# Side-chain swaps in a minibinder against MoaD

The target is MoaD, a small bacterial sulfur carrier in molybdenum cofactor biosynthesis.

Target sequence: MEIKVRLFATLREGRGKELMISLDDHPTTQMIIDQLNIKKEDVAILLINGRDGALDRVLEKTDVVSLFPPVGGG

The binder, an 81-residue helical protein, starts as: PSVEEVLEEIAEFAAEALKRGDKEDFKENIRTYVTYVVKTGGLPIELEEYSNGSIEEKLKFMEKHNLGPDIFYNTLARELQ

The target's site spans several strands and neighbouring loops. Phe8, Ile45, Leu47 and Phe68 provide a hydrophobic surface, bordered by the charges of Arg6, Arg12, Lys17, Arg51 and Asp52, and the binder lays its first two helices across it.

All structures and binding outcomes here are computed, and none has been tested experimentally. Each trial makes several swaps in the binder and is compared with the current lead, initially the starting design.

## Trial 1: asparagine 29 to arginine, lysine 39 to glycine

In this variant, the predicted interaction with the target is greatly weakened. In the starting design, Asn29 hydrogen-bonds to the target's Arg6, while Lys39 lies against the target's Ile45 and forms a salt bridge with its Asp52. The variant cannot be placed reliably, but arginine plausibly repels Arg6, and glycine has no side chain to replace the lysine. Neither swap is kept.

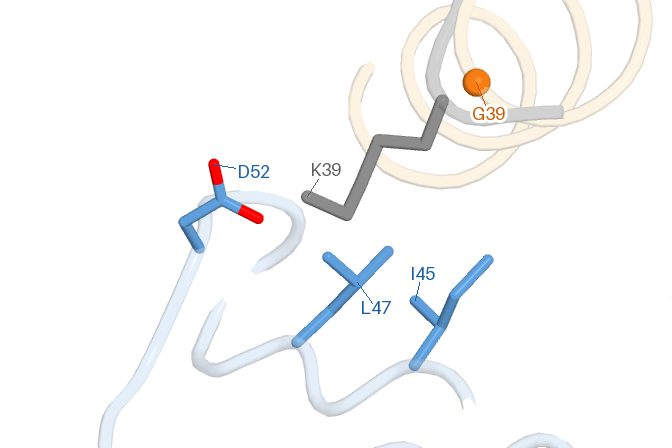
Lysine 39 to glycine, laid onto the earlier pose near the target's Ile45, Leu47 and Asp52, with the old side chain gray, the new orange and the target blue. Here and below, any dashes link polar atoms that lie close in one sampled model; some don't hold up in repeat predictions, and the text doesn't count them.

## Trial 2: tyrosine 33 to phenylalanine, asparagine 52 to aspartate

This variant has much higher predicted affinity than the current lead. Neither position 33, in the second helix, nor position 52, in a loop, touches the target consistently before or after, so the contacts do not explain the gain. Both swaps are carried forward.

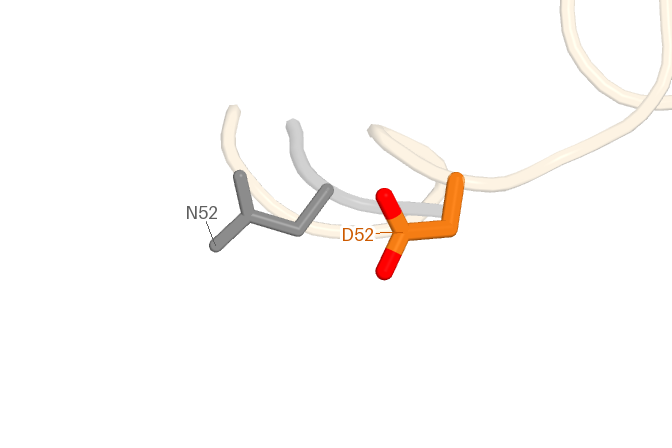
Asparagine 52 to aspartate, with the old binder laid onto the new pose and no target residue close enough to draw.

## Trial 3: phenylalanine 13 to methionine, serine 51 to alanine

These swaps sharply reduce predicted affinity. Phe13, in the first helix, spans the target's Arg6, Phe8, Lys17 and Glu18, whereas methionine reaches only the first two. The binder also loses Val6's contact with the target's Phe8, and Ser51's faint one with the target's Arg51. A flat ring probably covers this patch better than a flexible chain. The lead stands.

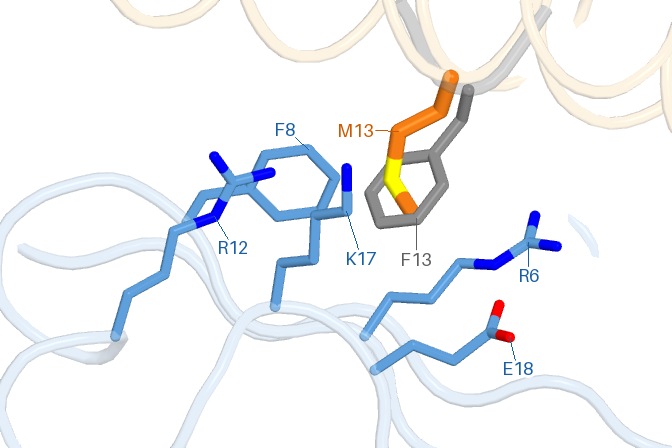
Phenylalanine 13 to methionine, with the target's Arg6, Phe8, Arg12, Lys17 and Glu18.

## Trial 4: glutamate 28 to leucine, threonine 35 to glutamine

With these swaps in the second helix, the modelled hold is about as tight as before. Leu28 meets the target's Asn49 and Val64 just as glutamate does, suggesting that the acid is dispensable. Gln35 stays against the target's Leu47 but lacks threonine's hydrogen bond to the Gly50 backbone. Neither swap is adopted.

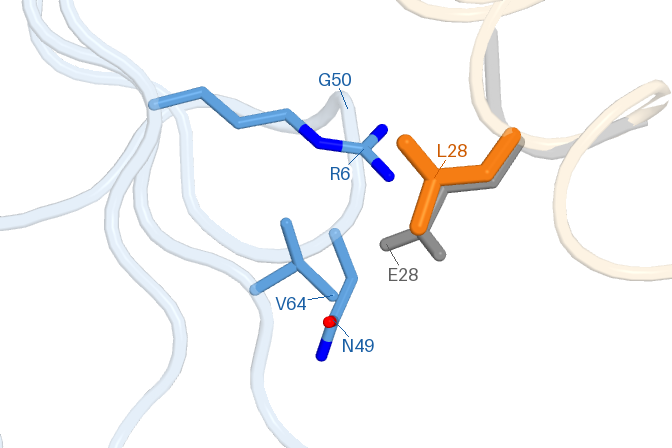
Glutamate 28 to leucine, with the target's Arg6, Asn49, Gly50 and Val64.

## Trial 5: glutamate 9 to phenylalanine, phenylalanine 13 to alanine, arginine 20 to histidine, tyrosine 36 to histidine

The predicted interaction is greatly weakened, and no dependable pose emerges. In the lead, Glu9 rests on the target's Phe8, pairs with Arg12 and hydrogen-bonds to the Ala9 backbone, while Tyr36 covers the target's Ile45 and Phe68. Losing Glu9's polar bonds and shrinking two aromatic residues probably outweighs any relief from moving Arg20's charge away from the target's Lys4 and Arg6. All four swaps are discarded.

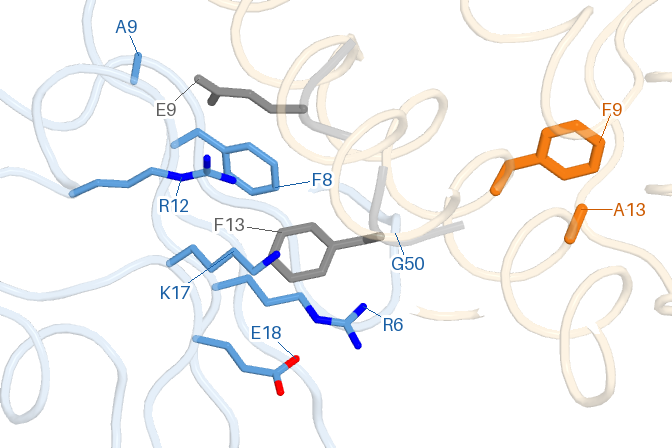
Glutamate 9 to phenylalanine and phenylalanine 13 to alanine, laid onto the earlier pose near the target's Arg6, Phe8, Arg12 and Lys17.

## Trial 6: glutamate 9 to tyrosine, threonines 32 and 35 to phenylalanine, lysine 39 to histidine

Predicted affinity is far lower than the lead's, again without a trustworthy pose. The lead's Thr32 only grazes the target's Leu47, Gly50 and Phe68, and Thr35 sits on Leu47, so two rings here may crowd the surface. The swaps also remove the acid and base that pair with the target's Arg12 and Asp52. The lead is unchanged.

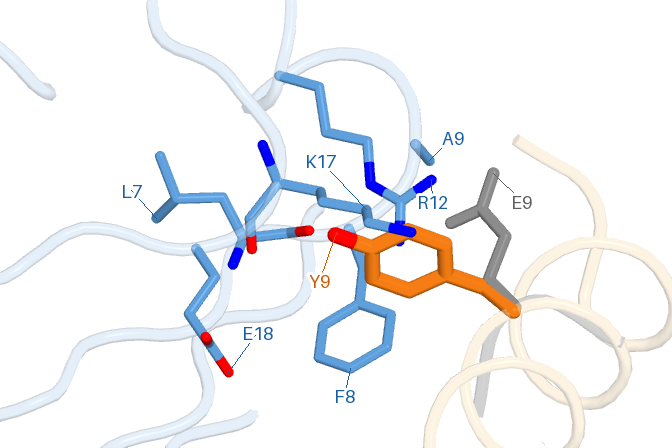
Glutamate 9 to tyrosine, laid onto the earlier pose near the target's Phe8, Ala9 and Arg12.

## Trial 7: glutamate 9 to arginine, lysine 39 to glutamine

This pair greatly reduces predicted affinity and leaves the binder's placement uncertain. Arginine puts a positive charge where glutamate pairs with the target's Arg12, which is likely repulsive, and neutral glutamine cannot retain the salt bridge to the target's Asp52. Both swaps are dropped.

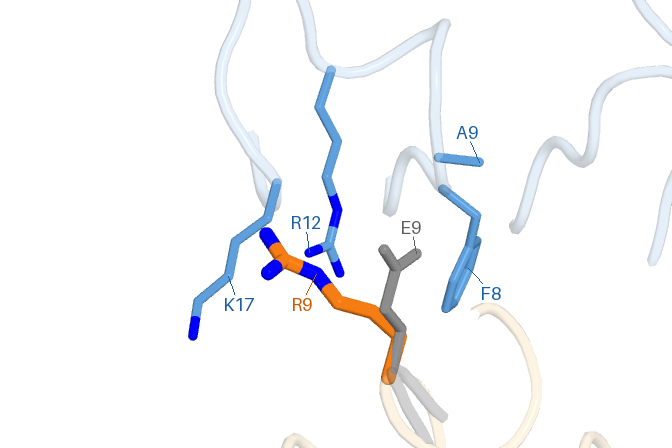
Glutamate 9 to arginine, laid onto the earlier pose near the target's Phe8, Ala9, Arg12 and Lys17.

## Trial 8: aspartate 25 to glutamate, lysine 39 to glutamine

The predicted hold is neither appreciably tighter nor looser. Glu25 preserves the salt bridge to the target's Arg6. Gln39 leaves the target's Ile45 and trades the salt bridge with Asp52 for a hydrogen bond. Its tolerance here points to Arg9 as the likelier problem in the previous trial. The lead is retained.

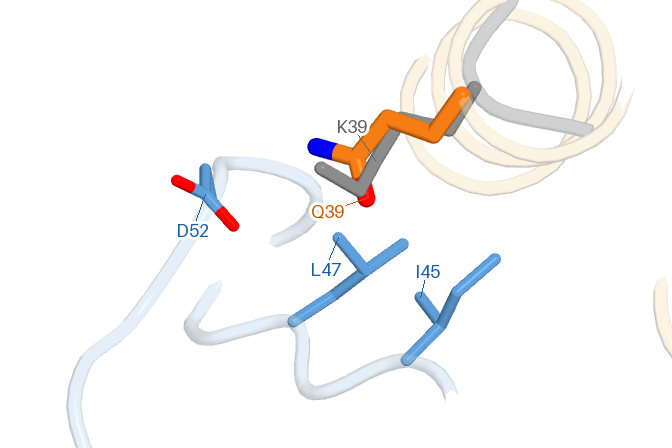
Lysine 39 to glutamine, with the target's Ile45, Leu47 and Asp52.

## Trial 9: threonine 35 to tyrosine, tyrosine 36 to methionine, lysine 39 to asparagine, serine 51 to glutamate

In this variant, the modelled interaction is weakened. Tyr35 touches the target's Leu47 and Asp52 but forfeits the Gly50 backbone bond, and Met36 keeps tyrosine's partners. Asn39 only brushes the target's Ile45 and no longer engages Asp52. A new salt bridge from Glu51 to the target's Arg51 apparently fails to compensate, and none of the swaps is kept.

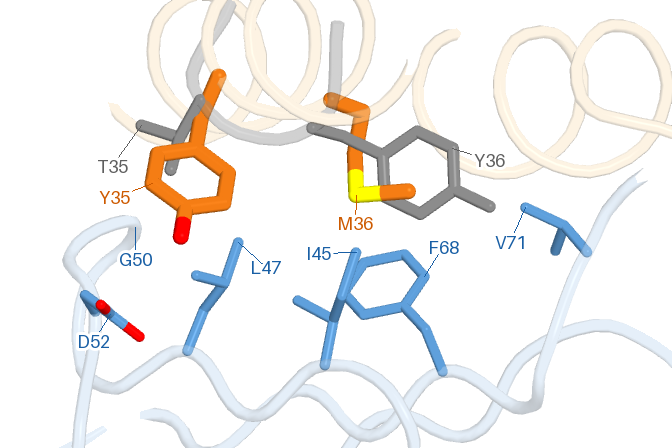
Threonine 35 to tyrosine and tyrosine 36 to methionine, with the target's Ile45, Leu47, Gly50, Asp52 and Phe68.

## Trial 10: valine 6 to tyrosine, asparagine 29 to aspartate

Computed affinity is lower than the lead's. Val6, in the first helix, nestles against the target's Phe8 and Phe68. Tyrosine instead meets Ala9, Pro69 and Val71 and hydrogen-bonds to the backbone of Pro69 and Pro70, perhaps because it is too large for valine's place. Asp29 turns the hydrogen bond with the target's Arg6 into a salt bridge, while Arg31 stops resting on the target's Arg51. The pair is set aside.

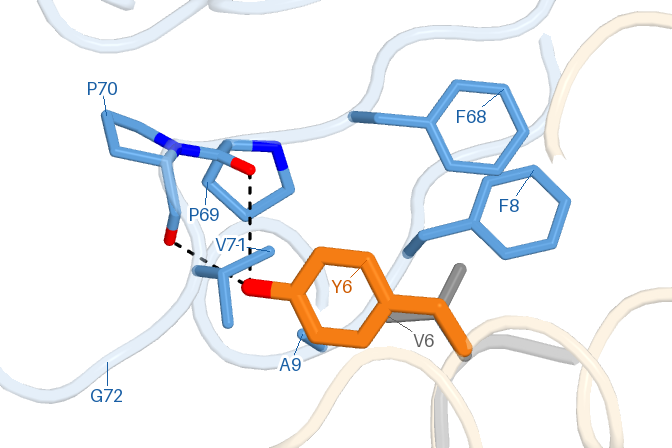
Valine 6 to tyrosine, with the target's Phe8, Ala9, Phe68, Pro69, Pro70 and Val71.

## Trial 11: glutamate 9 to aspartate, glutamate 16 to serine, glutamate 28 to lysine, glutamate 48 to glutamine

Together these swaps markedly reduce predicted affinity. Asp9 still pairs with the target's Arg12 but, being shorter, seems unable to reach the Ala9 backbone. Ser16 loses the salt bridge to the target's Lys17, Lys28 exchanges contact with the target's Val64 for hydrogen bonds to Asn49 and the Thr62 backbone, and position 48 stays off the interface. Pro1 also loses its backbone bond to the target's Gly72. The cost cannot be assigned to one swap, and the lead stands.

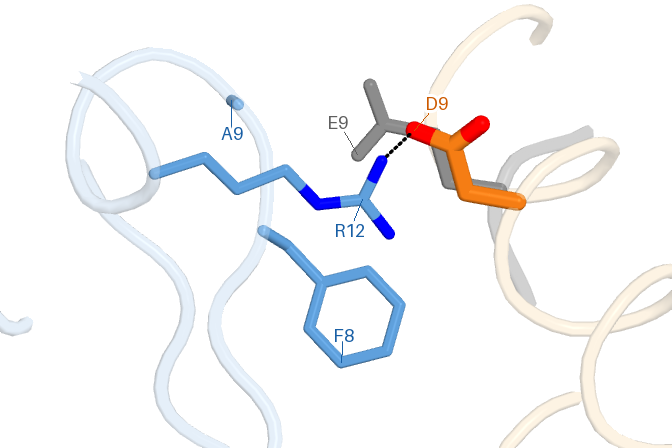
Glutamate 9 to aspartate, with the target's Phe8, Ala9 and Arg12.

## Trial 12: phenylalanine 13 to proline, arginine 31 to asparagine

The predicted hold becomes far looser. Of phenylalanine's four target partners, Pro13 retains only Arg6, and proline may also distort the helix. Asn31 touches the target's Gly50 but loses arginine's contact with Arg51 and its hydrogen bond to the Asn49 backbone. Both swaps are rejected.

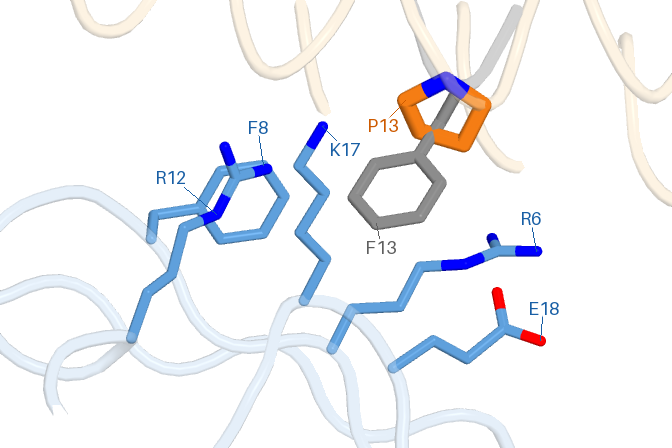
Phenylalanine 13 to proline, with the target's Arg6, Phe8, Arg12, Lys17 and Glu18.

## Trial 13: valine 6 to isoleucine, glutamate 9 to glutamine, glutamate 48 to serine, lysine 58 to leucine

The predicted interaction is strengthened. Ile6 leaves the target's Phe8 but keeps Phe68 and adds Ala9 and Pro69. Gln9 gives up the salt bridge yet still lies against the target's Phe8 and Arg12 and bonds to the Ala9 backbone, suggesting that reach and hydrogen bonding matter more than negative charge. Positions 48 and 58 make no lasting target contact. No swap can be credited alone, and all four enter the current lead.

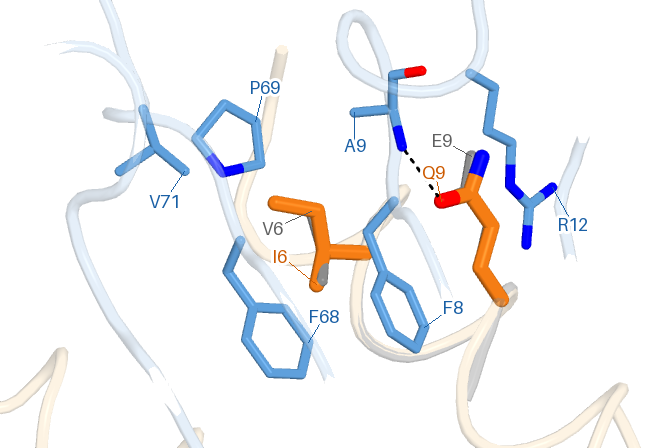
Valine 6 to isoleucine and glutamate 9 to glutamine, with the target's Phe8, Ala9, Arg12, Phe68 and Pro69.

## Trial 14: proline 1 to glutamine, glutamate 28 to asparagine

Predicted affinity falls far below the new lead's. Gln1 gains hydrogen bonds to the target's Thr10 and Pro70 backbone, but loses proline's contact with Val71 and backbone bond to Gly72. Asn28 stays on the target's Asn49 and adds a bond to the Gly50 backbone. Ile6 also slips off the target's Pro69, so the new bonds may come at the expense of the N-terminal fit. Neither swap is kept.

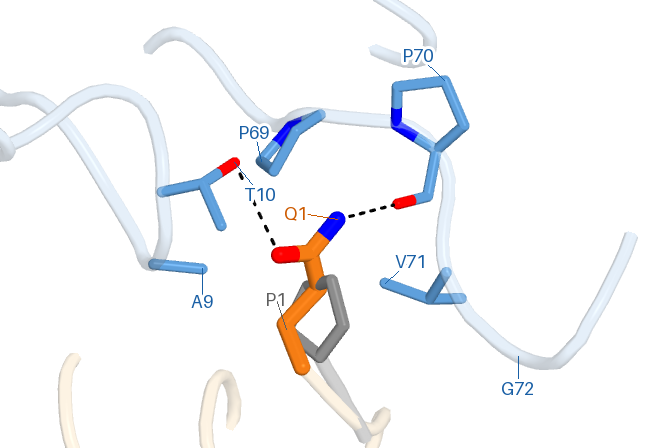
Proline 1 to glutamine, with the target's Ala9, Thr10, Pro69, Pro70, Val71 and Gly72.

## Trial 15: asparagine 29 to aspartate, arginine 31 to lysine

These swaps strongly reduce computed affinity. Asp29 again pairs with the target's Arg6. Lys31 keeps the like charge near the target's Arg51 but none of arginine's contacts with Asn49, Gly50 and Arg51. The binder's Ser51 packing and Asp52 salt bridge, both made with that Arg51 in the current lead, also vanish. Arginine's broad guanidinium group may help organise this region. The lead is retained.

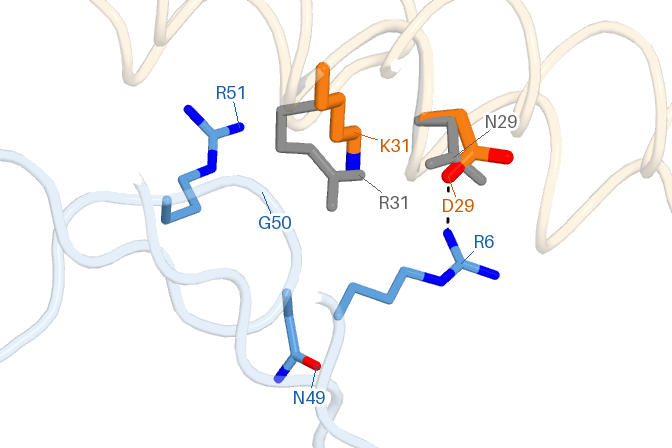
Arginine 31 to lysine and asparagine 29 to aspartate, with the target's Arg6, Asn49, Gly50 and Arg51.

## Trial 16: glutamate 16 to aspartate, lysine 39 to methionine

The modelled hold is looser. Asp16 preserves the salt bridge to the target's Lys17. Met39 lies against the target's Ile45 and Asp52 but offers that acid no polar partner, a plausible cost given that hydrogen-bonding glutamine is tolerated. Thr32 also loses contact with the target's Phe68. Both swaps are dropped.

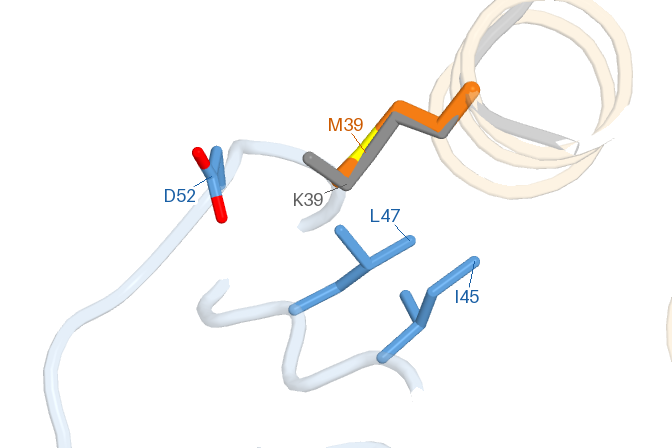
Lysine 39 to methionine, with the target's Ile45, Leu47 and Asp52.

## What the predictions favor

The best design comes from trial 13 and carries Ile6, Gln9, Phe33, Ser48, Asp52 and Leu58. Its interface is confidently modelled, and its predicted binding is far better than the starting design's.

Final sequence: PSVEEILEQIAEFAAEALKRGDKEDFKENIRTFVTYVVKTGGLPIELSEYSDGSIEELLKFMEKHNLGPDIFYNTLARELQ

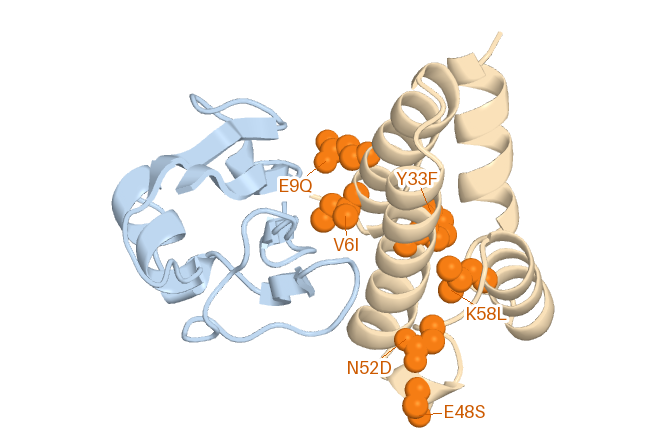
The final complex, with the target pale blue, the binder pale orange and side chains that differ from the start as orange spheres.

Because swaps come in groups, preferences at single positions remain inferences. On the first helix, the predictions favor branched hydrophobic residues at 6 and 10 against the target's Phe68, glutamine or glutamate at 9 to reach its Ala9 backbone, and phenylalanine at 13 over its Arg6 and Phe8. Just ahead of this helix, Pro1 holds the target's C-terminal tail.

On the second helix, they favor an acid at 25 and asparagine at 29 facing the target's Arg6, arginine at 31 along its Asn49 to Arg51 loop, threonine or glutamine at 35 on its Leu47, tyrosine at 36 over its Ile45 and Phe68, and a long polar residue at 39 for its Asp52. The binder's Phe33 and Asp52 are worth keeping together, although their predicted benefit is unexplained at the time they appear.

The predictions argue against new aromatic rings at 6, 9, 32 or 35, new positive charges facing the target's Arg6 or Arg12, and replacing Phe13 or Arg31. An extra salt bridge or hydrogen bond is a poor guide when existing packing is lost along with it.